The starting design is a nanobody directed at a Gfo/Idh/MocA family oxidoreductase from a Candidatus Bathyarchaeota archaeon, and it lies with its CDR3 along an exposed strand of the target. All structures and outcomes described here come from prediction, and none has been measured in a laboratory.

Target sequence, possibly one domain of the enzyme: MNTYRGVIIGCGPRAHDHAVAYRNCKQAEFVTVADIDEGRARNFSEKYGVRYYLNAEEMVEQEKPDIVTIATKEEPRCQLTIMAARYGVMAIVAEKPMASNISEARRMVKV

Starting nanobody, numbered sequentially rather than by an antibody scheme: QVQLQESGGGLVQAGGSLKLSCTASGLTTSNASLGWFRQIARKKREFVASIGVSDGGTNYLDSVKGRFIISRDDAKNTLYLQMNSLKPEDTAVYYCAAIVETDTGDYYIYLFYWGQGTQVTVSS

Predicted starting complex, target first:
Amino acid sequence: MNTYRGVIIGCGPRAHDHAVAYRNCKQAEFVTVADIDEGRARNFSEKYGVRYYLNAEEMVEQEKPDIVTIATKEEPRCQLTIMAARYGVMAIVAEKPMASNISEARRMVKV
Amino acid sequence: QVQLQESGGGLVQAGGSLKLSCTASGLTTSNASLGWFRQIARKKREFVASIGVSDGGTNYLDSVKGRFIISRDDAKNTLYLQMNSLKPEDTAVYYCAAIVETDTGDYYIYLFYWGQGTQVTVSS
């Protein structure tokens, strides 16, 4: 069975929805998580039984995922999306920006 | 199934020109943002140029601005990169990309369709 390998960036409350979605998906799994806050990353790692990173770019470089899920606050999403594209990922799942960030999200698509 | 096929790479002397093409199948390019990335061995991919869907605007890496021209022909499902005044530092594998955005209500999904790459080598 071929399974797409995903990673989750951001281990806050919204990340749990993404973890559950992966666990309900036959075609994909998440293999690691990252958060700059070690407490959040460790708690998430223990809950779901995956390794954690404290640096998102390091995780993407080492794990070479197919899917990058970005569950962080609005401002880092654009930067993280651009970073993930540089590693040639197949899909990026990003939380919708608030209205003040709509132009940033459209610029991400243009990259 | 979606497939992107690059062509037009090769060996060229510094100061020369090349034109890269990328033809899509299984995808209607008029619905996608299109771009070129390049990769030097052991480095991450570098953004080179993009051409947008909604406003048709172009963006370029600063170091190629004025030398490279991106264009699209949606009737042929083809993306182009005209590369002029080439320098040895432009040596890389060039990848075309099509980026399709899907709005699911709660979040965006960005699907990246990548070509296999074409080598451009600029000799001094």

CDR3 behaves like an added strand. Binder residues Asp106, Tyr108, Tyr110 and Phe112 form backbone hydrogen bonds with target Lys96, Ala94, Ile92 and Met90, respectively. The framework also contributes: binder Lys44 forms a salt bridge with target Glu57, while binder Arg45 and Trp114 rest against the target between Arg86 and Val89. Each trial mutates the reference, meaning the best design so far, and all mutations are in the binder.

Trial 1 makes Tyr110Leu in CDR3, where the tyrosine packs against target Ile92 and pairs with its backbone. The result is a better predicted binder and becomes the reference. Leucine keeps the backbone bond but gives up the packing. Elsewhere, binder Ile99 reaches target Val109, and binder Trp114 gains a hydrogen bond to the backbone of target Gly88. A smaller side chain may let the surrounding interface settle more closely.

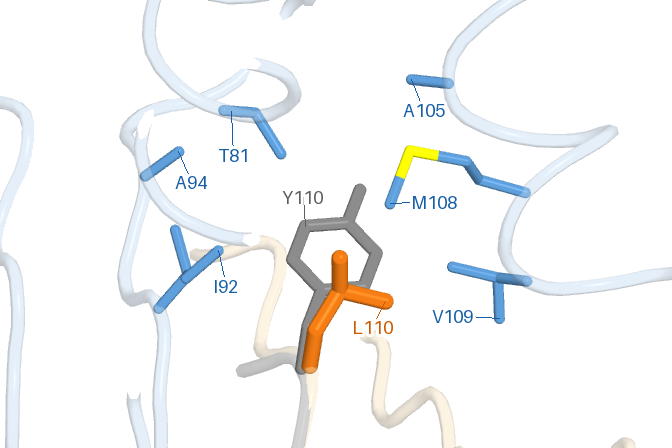
Tyr110Leu near target Ile92, Ala105 and Val109, with the old side chain in gray, the new one in orange and target residues in blue. In every panel, a dashed line is a polar contact in that particular model; the description keeps to bonds found in a majority of the models.

Trial 2 makes Phe112Leu. This CDR3 ring lies against target Ala85, Met90 and Ile92. The mutant is a poorer predicted binder and is set aside. Leucine touches the same residues and also target Ala91, but the pose shifts, and the Ile99 and Trp114 contacts gained in trial 1 disappear, as does packing between binder Tyr108 and target Met98. The broad ring probably seats the binder on this nonpolar patch in a way that leucine cannot.

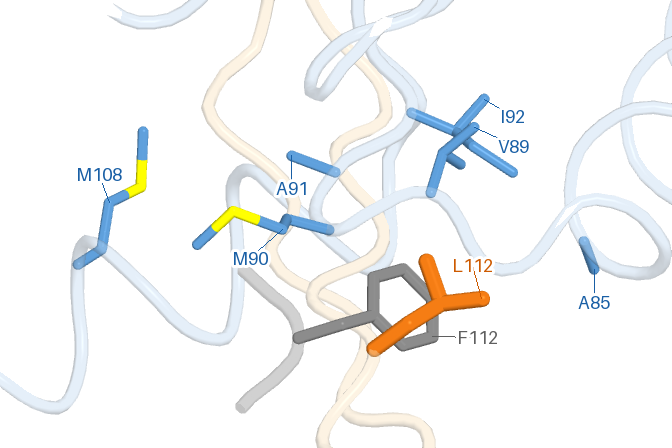
Phe112Leu beside target Ala85, Met90, Ala91 and Ile92.

Trial 3 combines Ser50Asn, at a CDR2 position with no steady target contact, and Phe112His, on the same nonpolar patch. The pair gives a far poorer predicted binder, for which no reliable placement emerges. Histidine's more polar ring may suit the patch badly, although Asn50 could share responsibility.

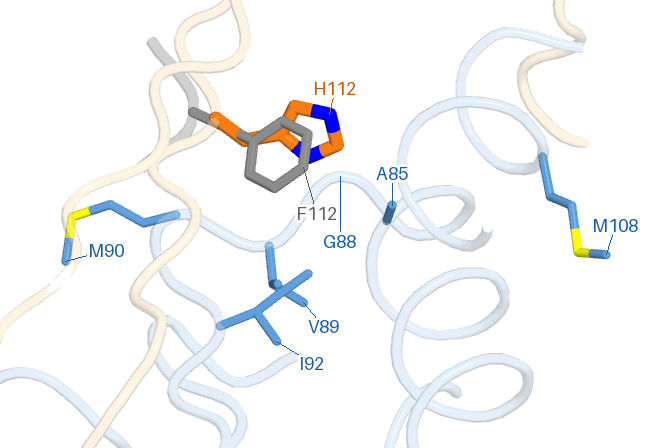
Phe112His with target Ala85, Met90 and Ile92.

Trial 4 pairs Gly57Ser with Leu110Tyr. Gly57, in CDR2, has no lasting contact with the target, and Leu110 pairs with the backbone of target Ile92. This design is a poorer predicted binder than the reference. Ser57 makes no steady contact either, while Tyr110 packs on Ile92 again and binder Trp114 loses its bond to target Gly88. The pattern looks like trial 1 in reverse, which points to the tyrosine.

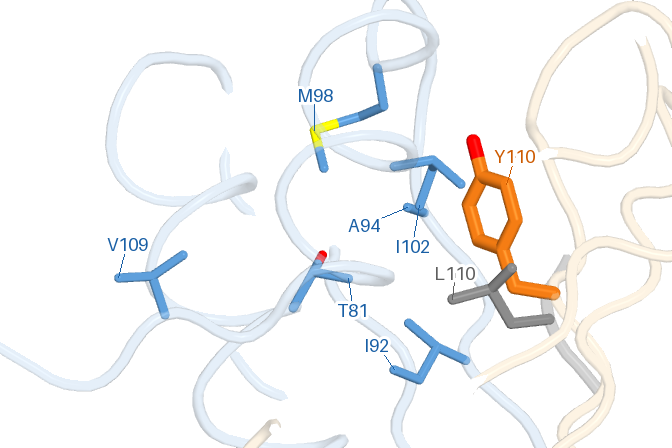
Leu110Tyr among target Thr81, Ile92, Ala94 and Val109.

Trial 5 introduces Asp106Pro and Leu110Tyr, at positions bonded to the backbones of target Lys96 and Ile92. A poorer predicted binder results. Both bonds persist, and the tyrosine adds packing on target Ile92 and Ala105. The contacts do not explain the decline, and any cost of the rigid proline cannot be separated from that of the tyrosine.

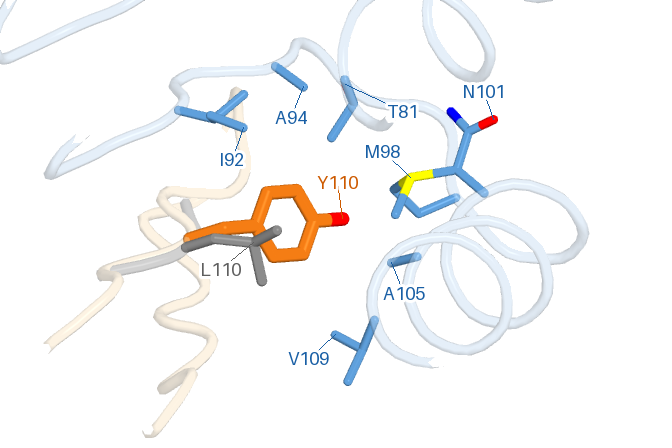
Leu110Tyr near target Ile92, Met98 and Ala105.

Trial 6 makes Gly57Thr alone, at the CDR2 position that lacks a steady contact. As a predicted binder it is about level with the reference, which is retained. Threonine does not engage the target either. This tolerance suggests that Ser57 mattered little in trial 4.

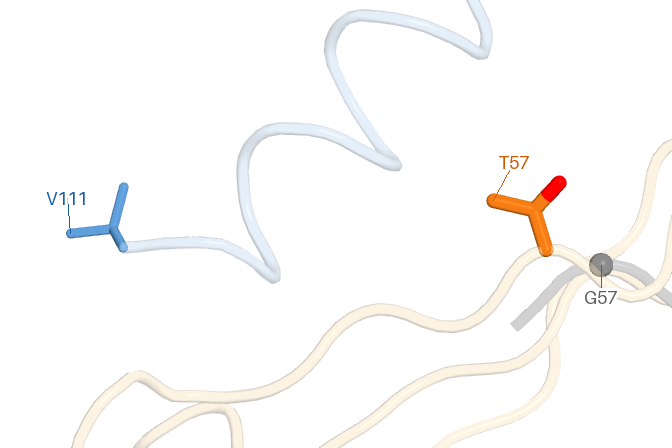
Gly57Thr with target Val111.

Trial 7 combines Ser33Ala and Leu110Tyr. Ser33, in CDR1, hydrogen bonds to the backbone of target Val109, while Leu110 pairs with target Ile92. Together they make a poorer predicted binder. Alanine loses the hydrogen bond, and tyrosine packs on target Thr81, Ile92 and Ala105. The pose moves and binder Tyr108 leaves target Met98, perhaps because the larger side chain at 110 needs room.

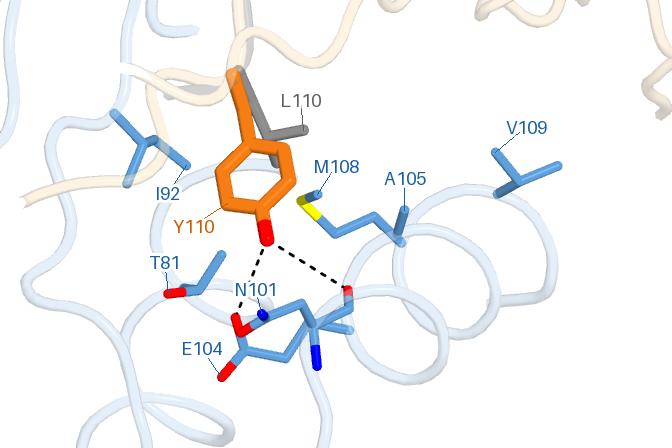
Leu110Tyr beside target Thr81, Ile92 and Ala105.

Trial 8 introduces Asn31Asp and Phe112Val. Asn31, in CDR1, only grazes target Lys110, whereas Phe112 covers target Ala85, Met90 and Ile92. The variant is a far poorer predicted binder, and its position on the target is uncertain. Valine is probably too short to replace the ring, though Asp31 is not tested separately.

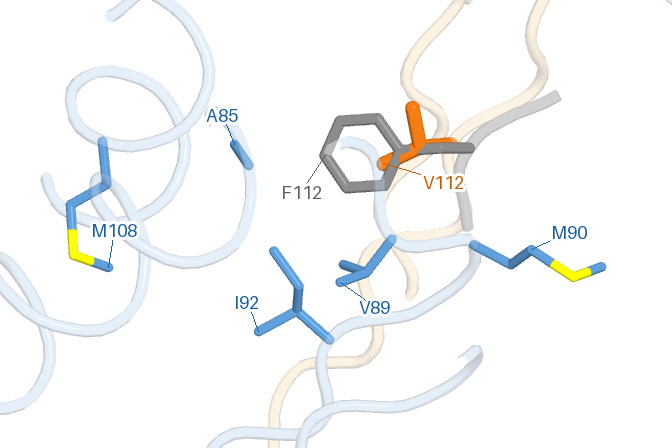
Phe112Val with target Ala85, Met90 and Ile92.

Trial 9 combines Ser50Gly and Ile51Val, neither at a steady contact, with Phe112Arg on the nonpolar patch. This too is a far poorer predicted binder. Arginine keeps the backbone pairing with target Met90 and bonds to the backbone of target Ala85, but the packing is gone. The pose shifts, and although binder Thr104 and Tyr108 find new contacts, binder Lys44 leaves target Glu57 and Arg86. A charged group is a plausible misfit here, but the CDR2 mutations may also disturb the nanobody.

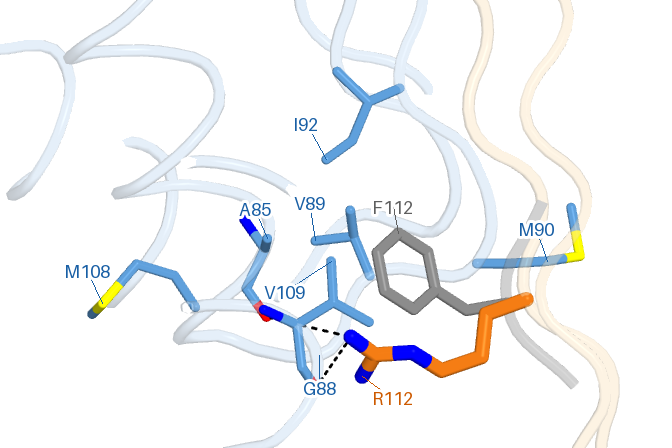
Phe112Arg near target Ala85, Met90 and Ile92.

Trial 10 makes Ser33Ala, Asp103Ser and Asp106Arg. Ser33 bonds to the backbone of target Val109, Asp103 forms a salt bridge with target Lys96, and Asp106 pairs with that lysine's backbone. The combination is a better predicted binder, and all three mutations enter the reference. Ala33 only brushes Val109, and Ser103 hydrogen bonds to Lys96. Arg106 keeps the backbone pairing and adds a salt bridge with target Glu95, despite lying near the positive target Arg14. The new charge pair is a likely source of the gain, although it is not isolated. The serine at 33 and the aspartate at 103 are evidently dispensable in this setting.

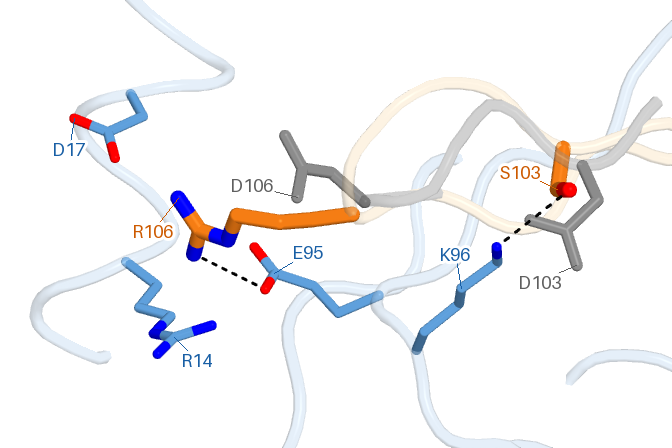
Asp106Arg and Asp103Ser with target Arg14, Asp17, Glu95 and Lys96.

Trial 11 pairs Thr102Ile with Tyr108Val in CDR3. Thr102 has no steady contact, while Tyr108 pairs with the backbone of target Ala94 and packs on target Met98. The outcome is a better predicted binder, which replaces the reference. Ile102 makes no steady contact. Val108 keeps the backbone bond and packs on target Lys96 instead of Met98. Valine favors extended backbones and may steady the strand pairing, but either mutation could be responsible.

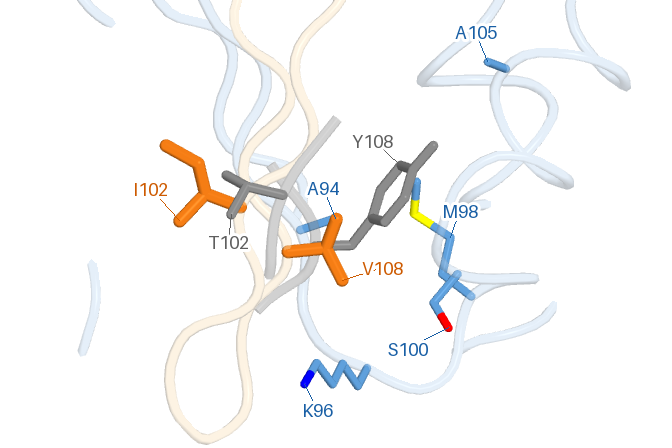
Tyr108Val and Thr102Ile near target Ala94, Lys96 and Met98.

Trial 12 makes Leu110Tyr alone, where leucine's steady contact is its backbone bond to target Ile92. The single mutation yields a poorer predicted binder. Tyrosine retains the bond and packs on target Thr81, Ile92 and Met108, so additional contact does not mean a better fit. With trial 1, this isolates a preference for leucine and suggests that tyrosine contributed to the losses in trials 4, 5 and 7.

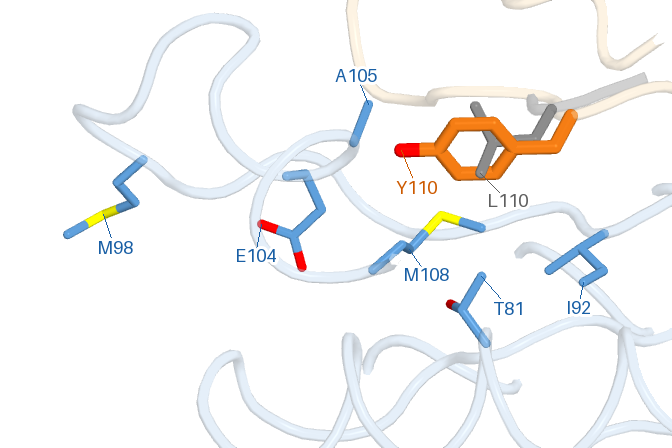
Leu110Tyr among target Thr81, Ile92 and Met108.

Trial 13 combines Ser103Asn and Tyr107Leu. In the current reference, Ser103 has only a faint contact with target Lys96, and Tyr107 lies against target His18 and Glu95. The design is a better predicted binder, and both mutations are carried forward. Asn103 packs on Lys96, leucine keeps both of the tyrosine's partners, and a hydrogen bond to Lys96 passes from the backbone of binder Gly105 to that of Thr104. The loop may fit more closely around the lysine, though the two mutations cannot be told apart.

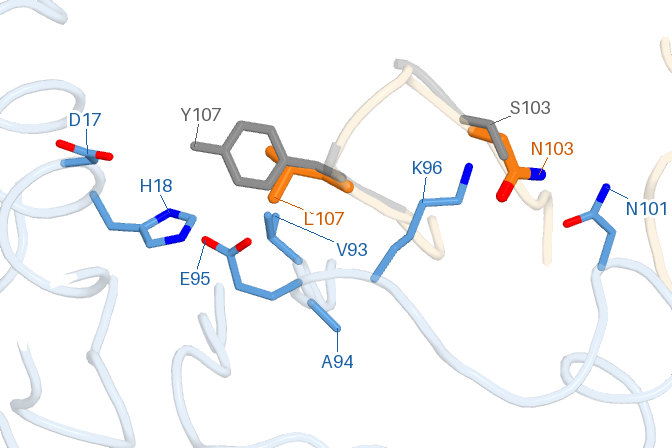
Tyr107Leu and Ser103Asn with target His18, Glu95 and Lys96.

Trial 14 introduces Arg106Asp, Leu107Tyr and Val108Tyr. Arg106 now forms salt bridges with target Asp17 and Glu95, Leu107 packs on target His18 and Glu95, and Val108 packs on target Lys96. Restoring these starting residues produces a poorer predicted binder. The backbone pairing survives, and the tyrosines add packing on target Val93, Met98 and Ile102, but the salt bridges vanish. Placing a negative charge near acidic target residues is a likely part of the cost.

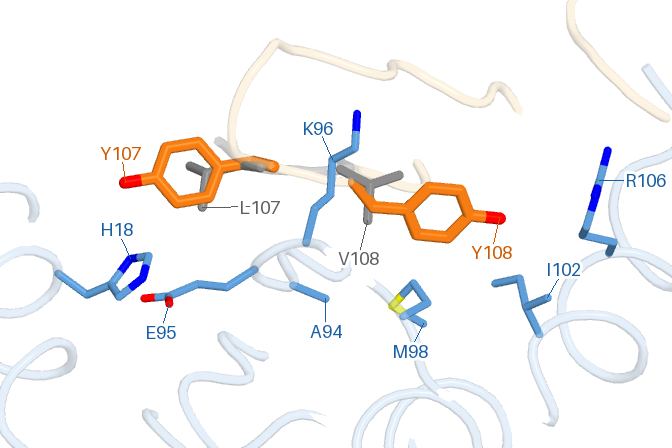
Val108Tyr and Leu107Tyr near target His18, Glu95, Lys96 and Met98.

Trial 15 makes Asn103Asp, Arg106Tyr and Leu110Ile. The original residues respectively pack on target Lys96, bridge to target Asp17 and Glu95, and pair with target Ile92. The variant is a far poorer predicted binder. Asp103 gains a salt bridge with Lys96 and Ile110 keeps its backbone bond, but Tyr106 cannot form the arginine's salt bridges. Binder Thr104 also loses Lys96, and binder Leu107 moves from target His18 to Val93. Losing the arginine probably matters, although the other mutations may add to the damage.

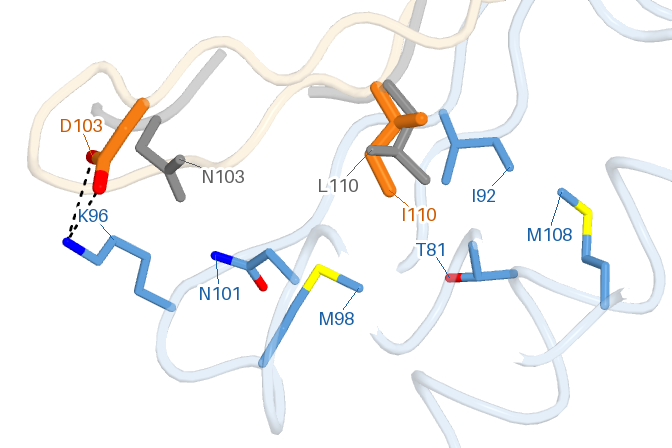
Leu110Ile and Asn103Asp with target Thr81, Ile92 and Lys96.

Trial 16 pairs Asn59Asp with Leu107Ile. Asn59, in CDR2, lightly touches target Arg106 and Lys110, while Leu107 rests on target His18 and Glu95. The pair is a poorer predicted binder than the reference. Asp59 merely grazes Lys110 and forms no salt bridge. Ile107 packs on target Ala94 instead of the leucine's partners, and the bond to target Lys96 returns from binder Thr104 to Gly105. Branching close to the backbone may keep isoleucine from reaching His18.

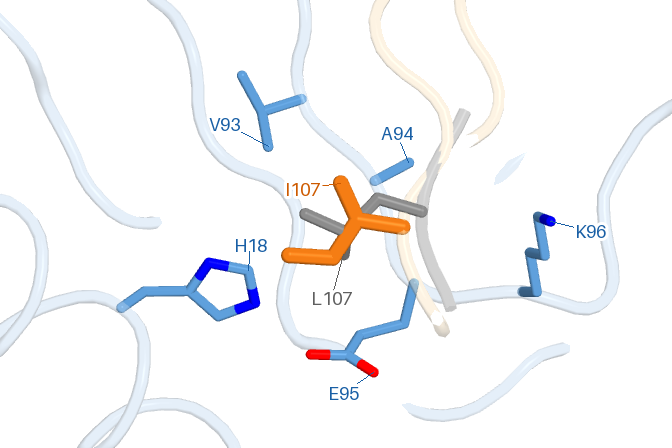
Leu107Ile beside target His18, Ala94 and Glu95.

Trial 17 combines Ser50Tyr, at a position without steady contact, and Leu110Phe, opposite target Ile92. A far poorer predicted binder emerges. Both rings find partners, Tyr50 on target Val109 and Phe110 on target Thr81 and Ile92, so lost contacts do not explain the result. Crowding is possible and would agree with the behavior of tyrosine at 110, but neither ring is tested alone.

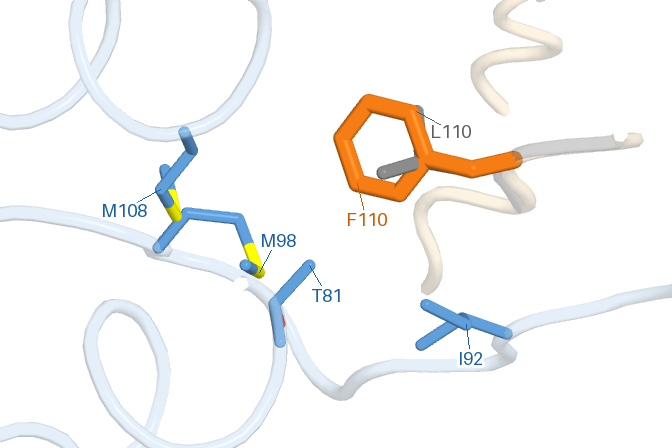
Leu110Phe near target Thr81, Ile92 and Met108.

Trial 18 introduces Asp55Glu, at a CDR2 position with no steady contact, and Leu107Lys, against target His18 and Glu95. The design is a far poorer predicted binder, and the reference stands. Glu55 remains unengaged, and Lys107 touches His18 but forms no salt bridge with Glu95. Neighboring binder Arg106 loses its bridges to target Asp17 and Glu95, while binder Ala33 and Gly105 gain contacts. An adjacent positive charge may push the arginine out of position.

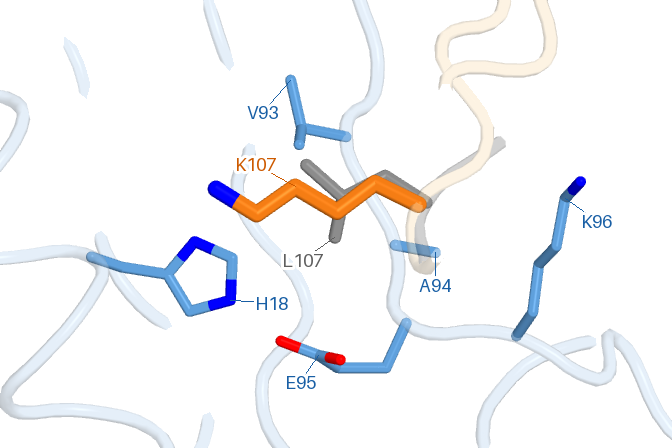
Leu107Lys with target His18, Val93 and Glu95.

The best design overall is the one from trial 13, a far better predicted binder than the start, with a confidently modelled interface. It carries Ser33Ala, Thr102Ile, Asp103Asn, Asp106Arg, Tyr107Leu, Tyr108Val and Tyr110Leu.

Final sequence: QVQLQESGGGLVQAGGSLKLSCTASGLTTSNAALGWFRQIARKKREFVASIGVSDGGTNYLDSVKGRFIISRDDAKNTLYLQMNSLKPEDTAVYYCAAIVEINTGRLVILLFYWGQGTQVTVSS

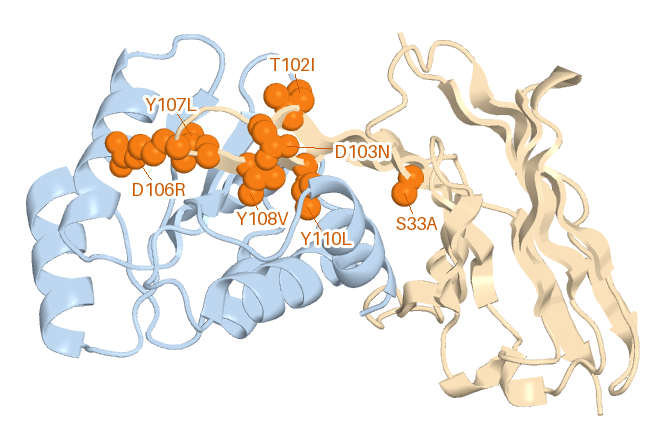
The final complex, with the target in pale blue, the binder in pale orange and side chains that differ from the start as orange spheres.

For this target, the predictions favor a CDR3 that pairs its backbone with target Met90, Ile92, Ala94 and Lys96, supported by binder Lys44, Arg45 and Trp114 around target Glu57 and Arg86 to Val89. The clearest side-chain preferences in the binder are phenylalanine at 112, covering target Ala85, Met90 and Ile92, and leucine rather than tyrosine at 110. On evidence from combined mutations, the predictions also favor arginine at 106 facing target Asp17 and Glu95, leucine at 107 against target His18, and valine at 108 and asparagine at 103 beside target Lys96. They argue against smaller, polar or charged replacements at 112, aromatic rings at 110, loss of the positive charge at 106, and isoleucine or lysine at 107. Along this strand, added bulk often makes more contacts while giving a poorer predicted binder.